# Fitting a minibinder to a ribonuclease P protein

A surface that mixes exposed hydrophobic side chains with lysines and arginines poses two problems for a binder. It must cover the nonpolar patches closely, and it must offer the neighbouring charges either a partner or access to water. The ribonuclease P protein component from Candidatus Shapirobacteria presented such a site, spread across several strands and their flanking helices and loops.

Target sequence: MLKKINRISREVEIKEVLKDGRYLHDEFWMRKWINLPPRPAGEASLFDKRDTVRKFLVIVSKKVAKLAVDRNRMKRLAYEVIRKNLEKLPEGIRMVLVIKKPYEKIGNEIISGL

Starting minibinder, 80 residues: SEAEYRRRMKAAIAEQPAIFEDPVEDFPEISEKTLNRLRREMAERLLAVKKNGGTEEDLFNVNLHYIAQLYKVREELAAQ

The predicted pose of the binder on its target:
């Protein structure tokens, strides 16, 4: 399961995605994401307070599945795909993924092209 | 009238594509009064986007802004 440190949990993290994020969608999902610049090295890092840990948010609407257990299952499936591939994803990525239809088998397509 | 306004907002929410997301179960600490205010603001923005011929991404951005506001309220409550 994807650790909480890798989950979006603050307004500012979502606003980063909103401001300049790229958008892509298909029949089952939508995503918006941004890649934060890498932190500077050495003494310059003292002046850069940005958190560049990879962070993700997965959202499943009540319109997709009535029961919370089913929505939570879809969330867990998506987060597991992200977790298994985390080190392959760009450092500093922030992404919001929305599952927009019932989606039983969630695979690597949700992170394709990142 | 207030009743007509409410009907239009409910209709706008009901007509949303699957990208209109409301993860309210993840924010049990937020009062119903606050949630209803945020939902009305989102519904107004969604209606404006639809009237002006906005894109699916524009609708997604309105929804994502609403989600950001949920996190903002959570942060404000935690700071009390």
């Amino acid at each position: 399961m994807l650790k909480k440190i890798n989950r979006i949990s603050r307004e500012v993290e979502i606003k980063e995605v909103l401001k300049d994020g790229r958008y892509l969608h298909d029949e089952f999902w939508m995503r918006k994401w941004i890649n934060l610049p890498p932190r500077p090295a050495g003494e310059a890092s003292l002046f850069d307070k940005r958190d560049t840990v990879r962070k993700f948010l997965v959202i499943v609407s009540k319109k997709v599945a009535k029961l919370a257990v089913d929505r939570n299952r879809m969330k867990r499936l998506a987060y597991e795909v992200i977790r298994k591939n985390l080190e392959k994803l760009p450092e500093g990525i922030r992404m919001v993924l929305v599952i927009k239809k019932p989606y039983e088998k969630i695979g690597n397509e949700i992170i394709s092209g990142l | 009238s207030e009743a007509e306004y409410r009907r239009r907002m409910k209709a706008a929410i009901a007509e949303q594509p699957a990208i209109f997301e409301d993860p309210v179960e993840d924010f049990p600490e937020i009062s119903e009064k606050t949630l209803n205010r945020l939902r009305r603001e989102m519904a107004e923005r969604l209606l404006a986007v639809k009237k002006n011929g906005g894109t699916e991404e524009d609708l997604f951005n309105v929804n994502l802004h609403y989600i950001a506001q949920l996190y903002k309220v959570r942060e404000e409550l935690a700071a009390q």

Nothing here was measured: the structures and their effects on binding came from a structure prediction model and are, presumably, reasonable guesses.

In the starting model, binder helix 3 laid F60 and L64 against the target's strands and Y71 near the target's N terminus, while E25 and D26 on binder helix 1 paired with target R71 and K75. Each step applied substitutions to the current lead, the best design up to that point, and was compared with it.

## Step 1: R to M at position 8, A to S at position 18

This variant outperformed the starting design in silico and became the current lead. Position 8 made no lasting contact, and binder S18 only grazed target M30 and S61, where alanine had grazed K100. The benefit may have been indirect, since binder I19 gained a backbone hydrogen bond with target K62 and binder F20 settled against target I59 and V98.

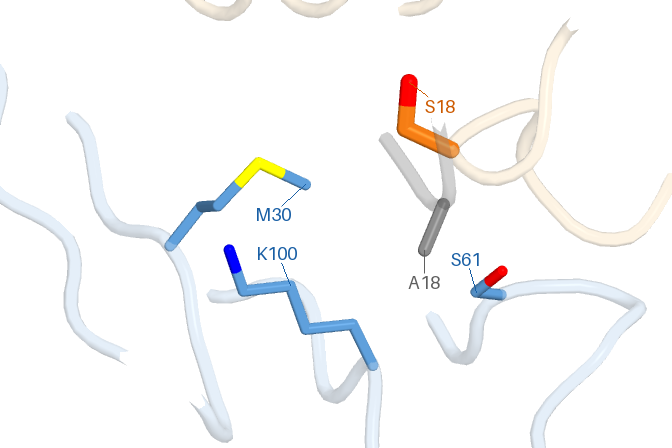
A to S at position 18, with the old side chain gray, the new one orange, and target M30, S61 and K100 blue. In every panel, a dashed line is a polar contact in that particular model; the text goes by what most predictions agree on, which may be fewer bonds.

## Step 2: D to N at position 22, L to F at position 64

The pair was predicted to destabilize the complex greatly and was discarded. Binder L64 had rested against target I14, L18 and V96; phenylalanine exchanged I14 for K32, and the new contacts of binder I19 and F20 disappeared. Position 22 had no steady partner, so a poorly fitting ring was a plausible but unproven cause.

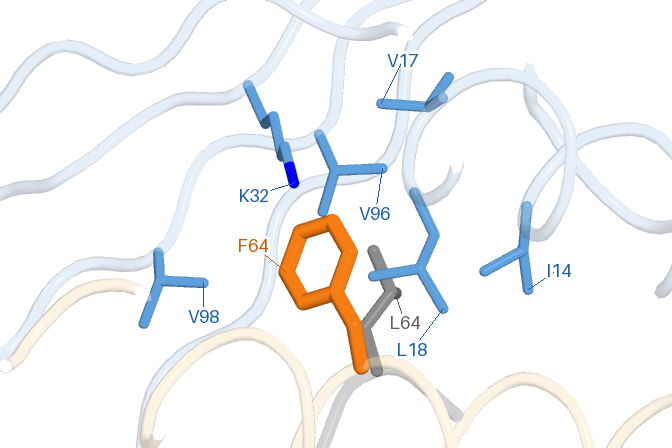
L to F at position 64, among target I14, L18, K32 and V96.

## Step 3: F to I at position 20, E to W at position 56

These substitutions underperformed in silico and were not kept. Binder I20 lacked the phenylalanine's packing against target I59 and V98. Binder W56 lay against target H25 but gave up the glutamate's hydrogen bonds to Y23 and H25 and its salt bridge to K100. Either substitution could have mattered.

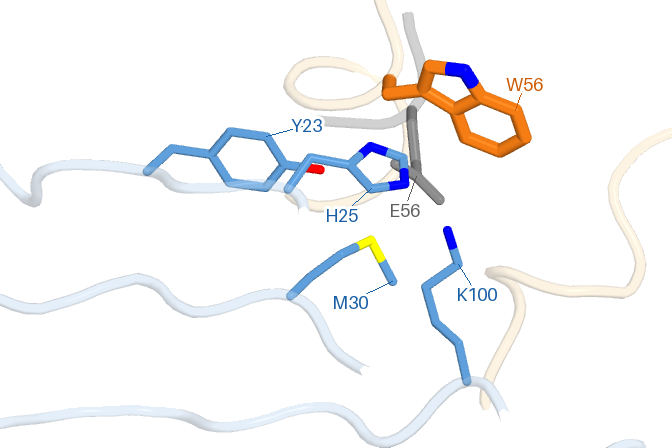
E to W at position 56, near target Y23, H25, M30 and K100.

## Step 4: E to F at position 56, H to Y at position 65

The variant underperformed severely in silico, leaving the lead unchanged. It could not be placed reliably on the target, so its contacts were unknown. Phenylalanine could not have reproduced the polar bonds of binder E56, but enlarging binder H65, which had skimmed target L18, may also have contributed.

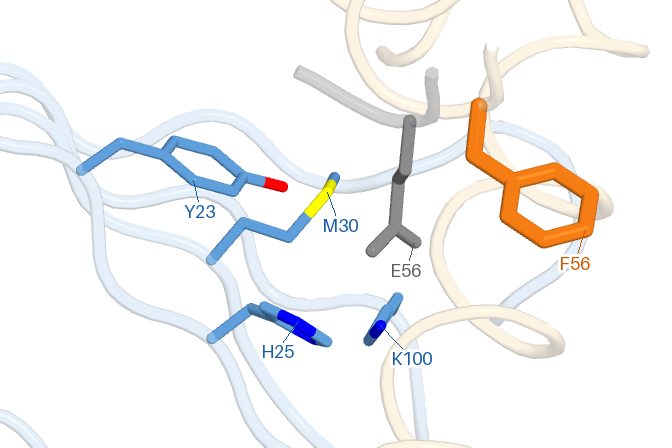
E to F at position 56, laid onto the earlier design's pose beside target Y23, H25, M30 and K100.

## Step 5: A to E at position 14, S to D at 18, P to V at 23, Y to F at 71

Together these were predicted to stabilize the complex, and all were carried forward. The pose shifted: binder V23 reached target I59, which proline had not, and binder I19 took over from F20 against target I59 and V98. Binder F71 kept the tyrosine's contacts with target S9, R10, E11 and I14. The new acids found no steady partners, though they may have complemented the basic surface from a distance.

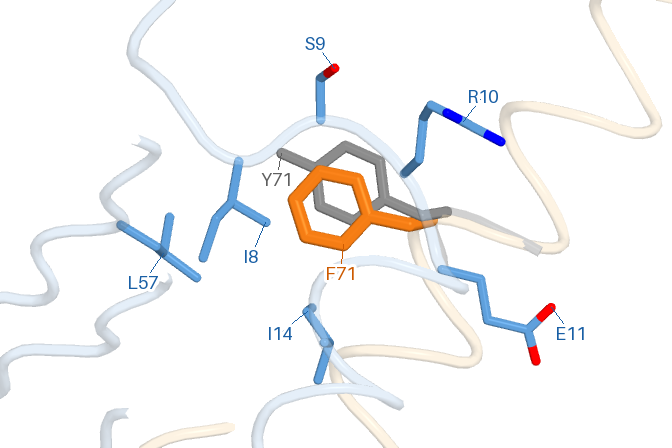
Y to F at position 71, beside target S9, R10, E11 and I14.

## Step 6: D to L at position 22, E to F at 57, H to L at 65, F to I at 71

A large predicted destabilization ruled out this set. Binder L22 lost the aspartate's hydrogen bond to the backbone of target K62, binder F57 could not form the salt bridge with target K32, and binder I71 no longer reached target I14. New packing between binder L65 and target L18 apparently did not compensate.

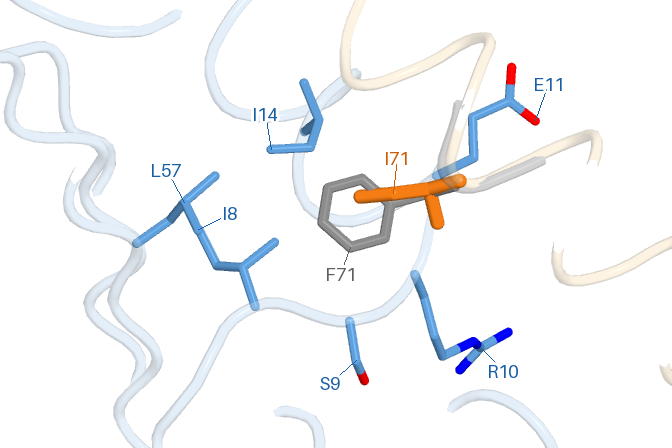
F to I at position 71, with target S9, R10, E11 and I14.

## Step 7: F to Y at position 60, L to N at position 64

This pair underperformed the current lead by a wide margin in silico and was dropped. Binder F60 had covered target Y23, M30, K32 and V98, whereas tyrosine, in a shifted pose, only hydrogen-bonded to K32. Binder N64 retained target L18 but lost I14 and V96. Both substitutions brought polar groups to a largely nonpolar patch, where shedding water was probably costly.

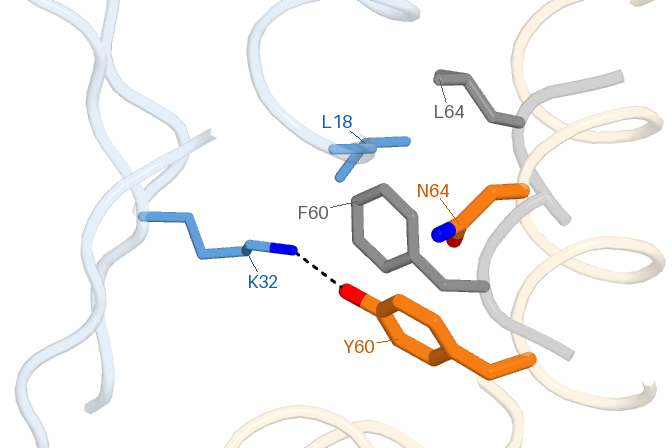
F to Y at position 60 and L to N at position 64 near target L18 and K32, with the old binder laid onto the new pose.

## Step 8: P to L at position 17, A to L at 48, I to T at 67, E to D at 75

The combination outperformed the current lead in silico and replaced it. Binder positions 17 and 48 made no steady contact, and 67 remained marginal. Binder E75 had touched target R10 and bonded to the backbone of E11, but sat near that residue's negative charge; the shorter aspartate withdrew, perhaps easing repulsion.

Removing the proline may also have let helix 1 settle differently. Binder D18 gained a backbone hydrogen bond with target K62, and binder D22 now paired with target R71 and K75. No single substitution could be credited.

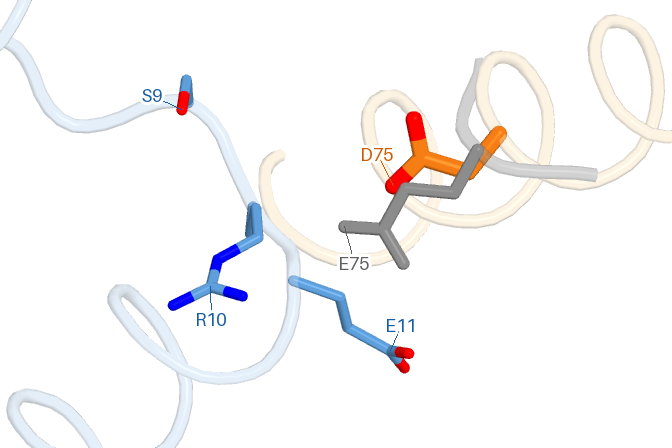
E to D at position 75, near target S9, R10 and E11.

## Step 9: E to L at position 25, E to D at position 56

Predicted stability was essentially unchanged, and the lead stood. Binder L25 surrendered salt bridges with target K62 and R71, suggesting that these added little, as is common for ion pairs exposed to water. Position 56 by now only brushed target Y23 with either acid.

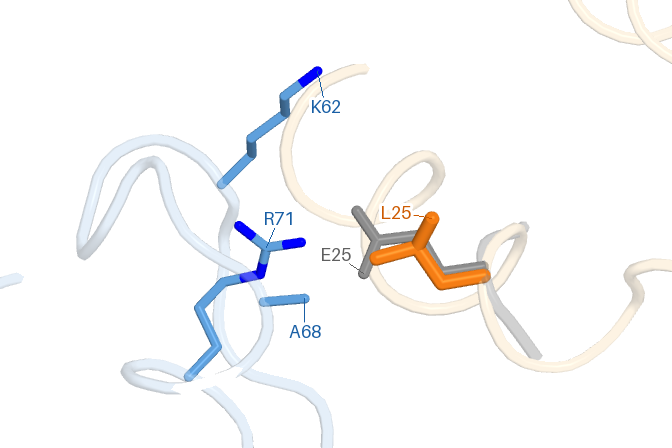
E to L at position 25, beside target K62, A68 and R71.

## Step 10: Y to R at position 5, D to E at 18, N to D at 61, A to R at 78

The variant roughly matched the current lead in silico and was not adopted. Binder E18 preserved the backbone bond to target K62, while binder D61 turned a hydrogen bond with target K32 into a salt bridge without evident benefit. Neither arginine engaged the target.

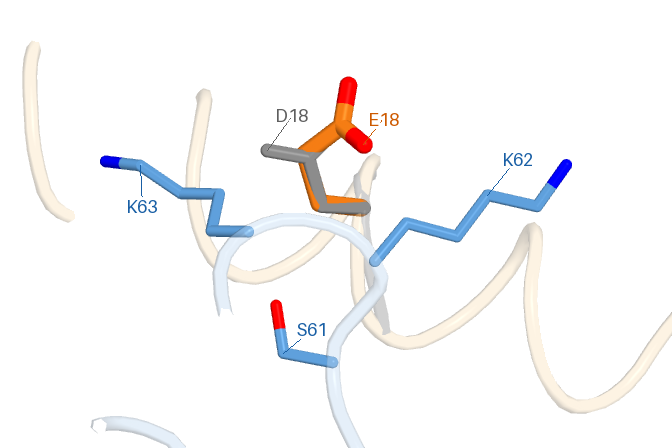
D to E at position 18, alongside target S61, K62 and K63.

## Step 11: D to F at position 18, D to E at 22, V to A at 23, A to S at 68

These proved neutral in silico and were left behind. Even phenylalanine at binder position 18 kept the bond to target K62, as suited a main-chain interaction. Binder E22 maintained the salt bridges to target R71 and K75. Binder A23 loosened its contact with target I59, while binder S68 stayed against target I14 and also reached E11.

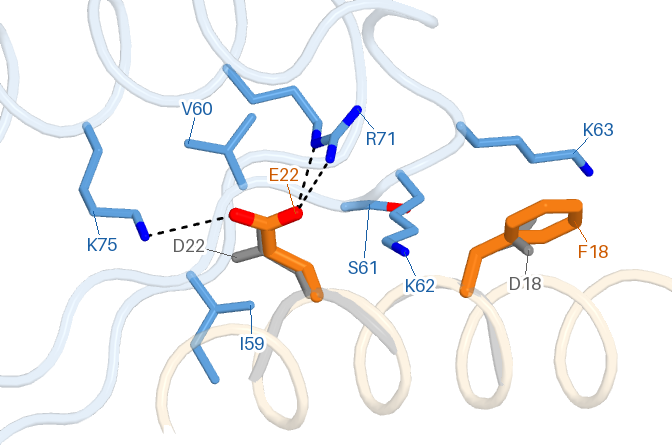
D to E at position 22 and D to F at position 18, with target I59, V60, K62, K63, R71 and K75.

## Step 12: Q to E at position 16, E to D at 57, A to D at 68, K to F at 72

Strong destabilization was predicted, and the set was rejected. No dependable pose emerged to explain why. In the lead, binder A68 lay against target I14, binder K72 against target E11, and binder E57 paired with target K32. A carboxylate beside I14, a lost positive charge or a shortened acid could each have been harmful.

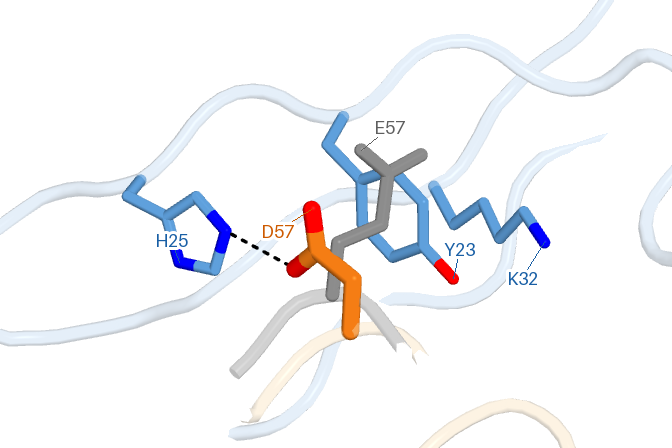
E to D at position 57, with target Y23, H25 and K32.

## Step 13: L to K at position 35, A to S at 43, K to L at 50, V to I at 73

The prediction hardly moved, so the lead was retained. None of these binder positions, on helices 2 and 3, held a contact with the target before or after, which probably explained their tolerance.

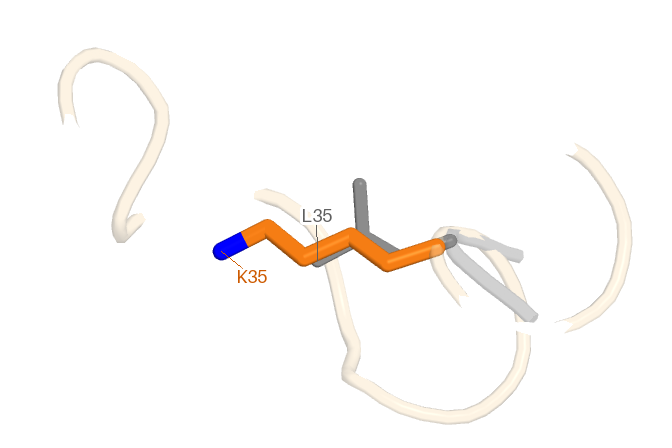
L to K at position 35, with no target residue close enough to draw.

## Step 14: I to T at position 19, E to P at position 56

This pair performed on a par with the current lead in silico and was not kept. Binder T19, branched like isoleucine, still lay against target I59 and V98, though no longer S61. Binder P56 skimmed target Y23 just as glutamate had.

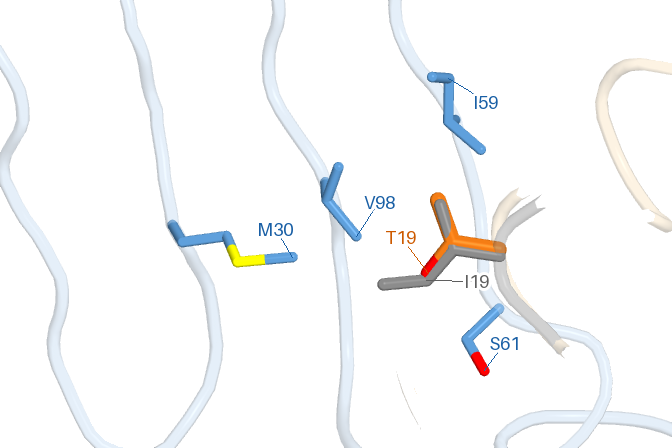
I to T at position 19, among target M30, I59, S61 and V98.

## Step 15: E to D at position 57, N to D at 61, A to F at 68, K to R at 72

The set underperformed in silico and was set aside. Binder D57 lost the salt bridge to target K32, although binder D61 formed one. Binder F68 spread beyond target I14 to E11, K15 and L18, and binder R72 stayed on target E11. Meanwhile binder F60 and L64 lost contact with target R31 and K32, respectively, so the added bulk may have disturbed the central packing.

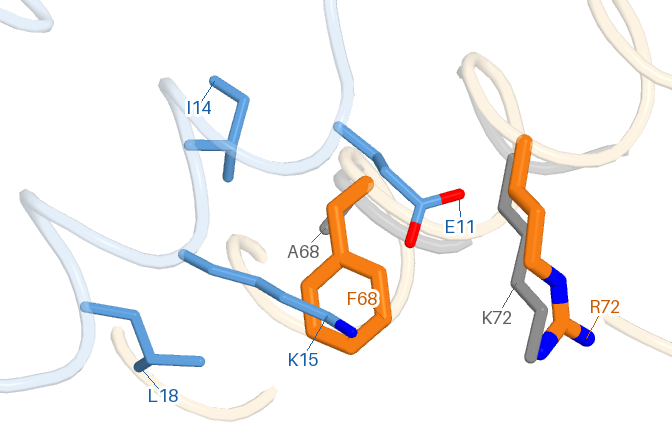
A to F at position 68 and K to R at position 72, beside target E11, I14, K15 and L18.

## Step 16: E to A at position 14, D to A at 18, L to Q at 47, F to Y at 71

No appreciable change in stability was predicted, and the lead remained. Binder A18 kept the backbone bond to target K62, while positions 14 and 47 made little or no contact. Binder Y71 retained the ring's partners except target I8, suggesting that either aromatic residue could serve.

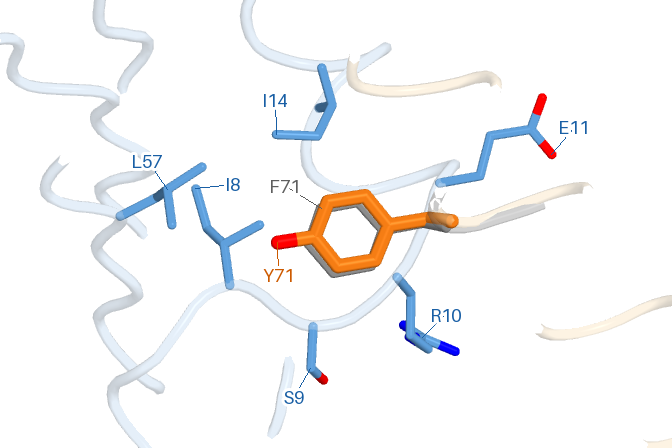
F to Y at position 71, near target I8, S9, R10, E11 and I14.

## Step 17: E to S at position 57, F to I at position 60

These substitutions were predicted to destabilize the complex and went no further. Binder S57 lost both the packing against target Y23 and the salt bridge to K32. Binder I60 kept target Y23 and M30 but missed R31, K32 and V98. The smaller side chains seemingly lacked the reach to span these strands.

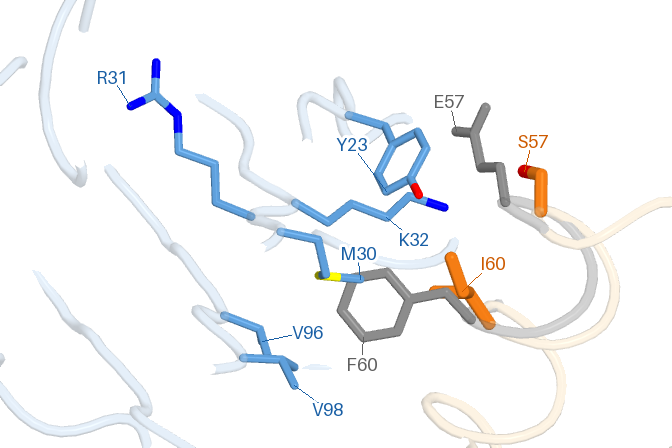
F to I at position 60 and E to S at position 57, with target Y23, M30, R31, K32 and V98.

## Step 18: D to E at position 18, M to L at 42, K to L at 50, H to Y at 65

In silico the variant was about level with the current lead, which stayed. Binder E18 again held the backbone of target K62, and positions 42 and 50 made no steady contact. Binder Y65, like histidine, only grazed target L18, hinting that position 56 had been the greater problem in step 4.

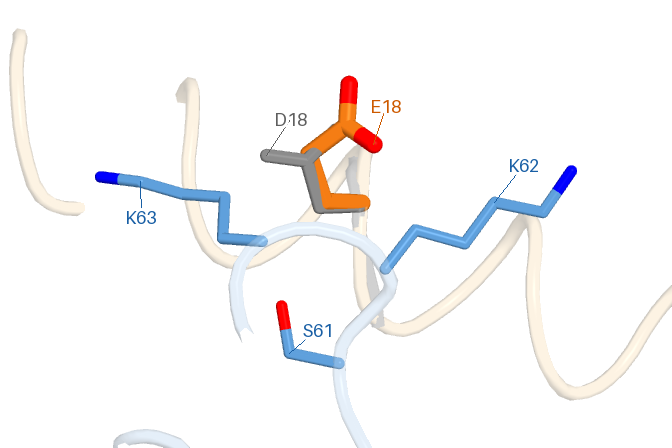
D to E at position 18, next to target S61, K62 and K63.

## Step 19: Q to I at position 16, D to K at 18, V to P at 23, F to Y at 71

This variant underperformed heavily in silico and was discarded. Binder K18 lost the backbone bond to target K62, binder P23 and I19 both left target I59, and binder I16 made no steady contact. Since Y71 had been tolerated in step 16, likelier causes were repulsion between the new lysine and target K62 and K63, or proline distorting helix 1.

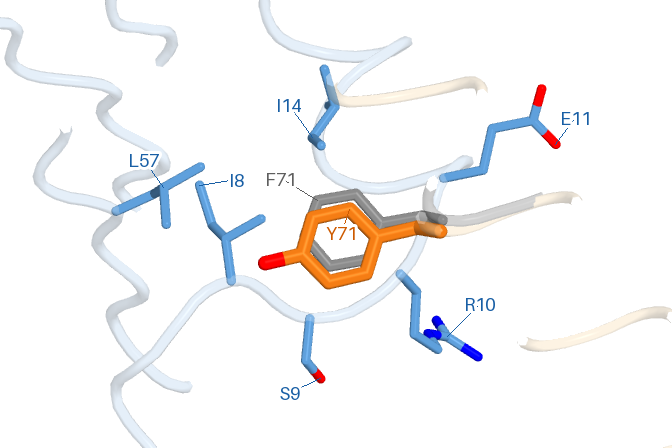
F to Y at position 71, shown with target I8, S9, R10, E11 and I14.

## What the target wants from a binder

The best design was the one from step 8, which also carried the changes accumulated through steps 1 and 5. It far outperformed the starting design in silico, with a confidently predicted interface.

Final sequence: SEAEYRRMMKAAIEEQLDIFEDVVEDFPEISEKTLNRLRREMAERLLLVKKNGGTEEDLFNVNLHYTAQLFKVRDELAAQ

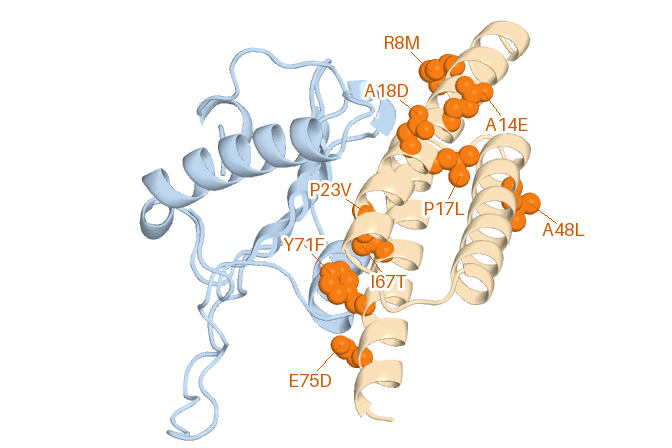
The whole final complex, with the target pale blue, the binder pale orange, and side chains that differ from the start as orange spheres.

On binder helix 3, the predictions favored a closely fitted nonpolar face: phenylalanine at 60 over the target's strands, leucine at 64 against target L18 and V96, a small residue at 68 beside target I14, and an aromatic ring at 71. At its edge, glutamate at 57 had the length to pair with target K32.

On helix 1, they favored branched side chains at 19 and 23 against target I59, although alanine at 23 was tolerated, and an acid at 22 facing target R71 and K75. Position 18 bonded to target K62 through its backbone and accepted acidic, small or aromatic residues.

The predictions argued against polar groups at 60 and 64, rings at 56 and 64, bulk or charge at 68, shortening E57, removing the acid at 22, and combining lysine at 18 with proline at 23. Because substitutions always came in groups, each of these preferences remained an inference.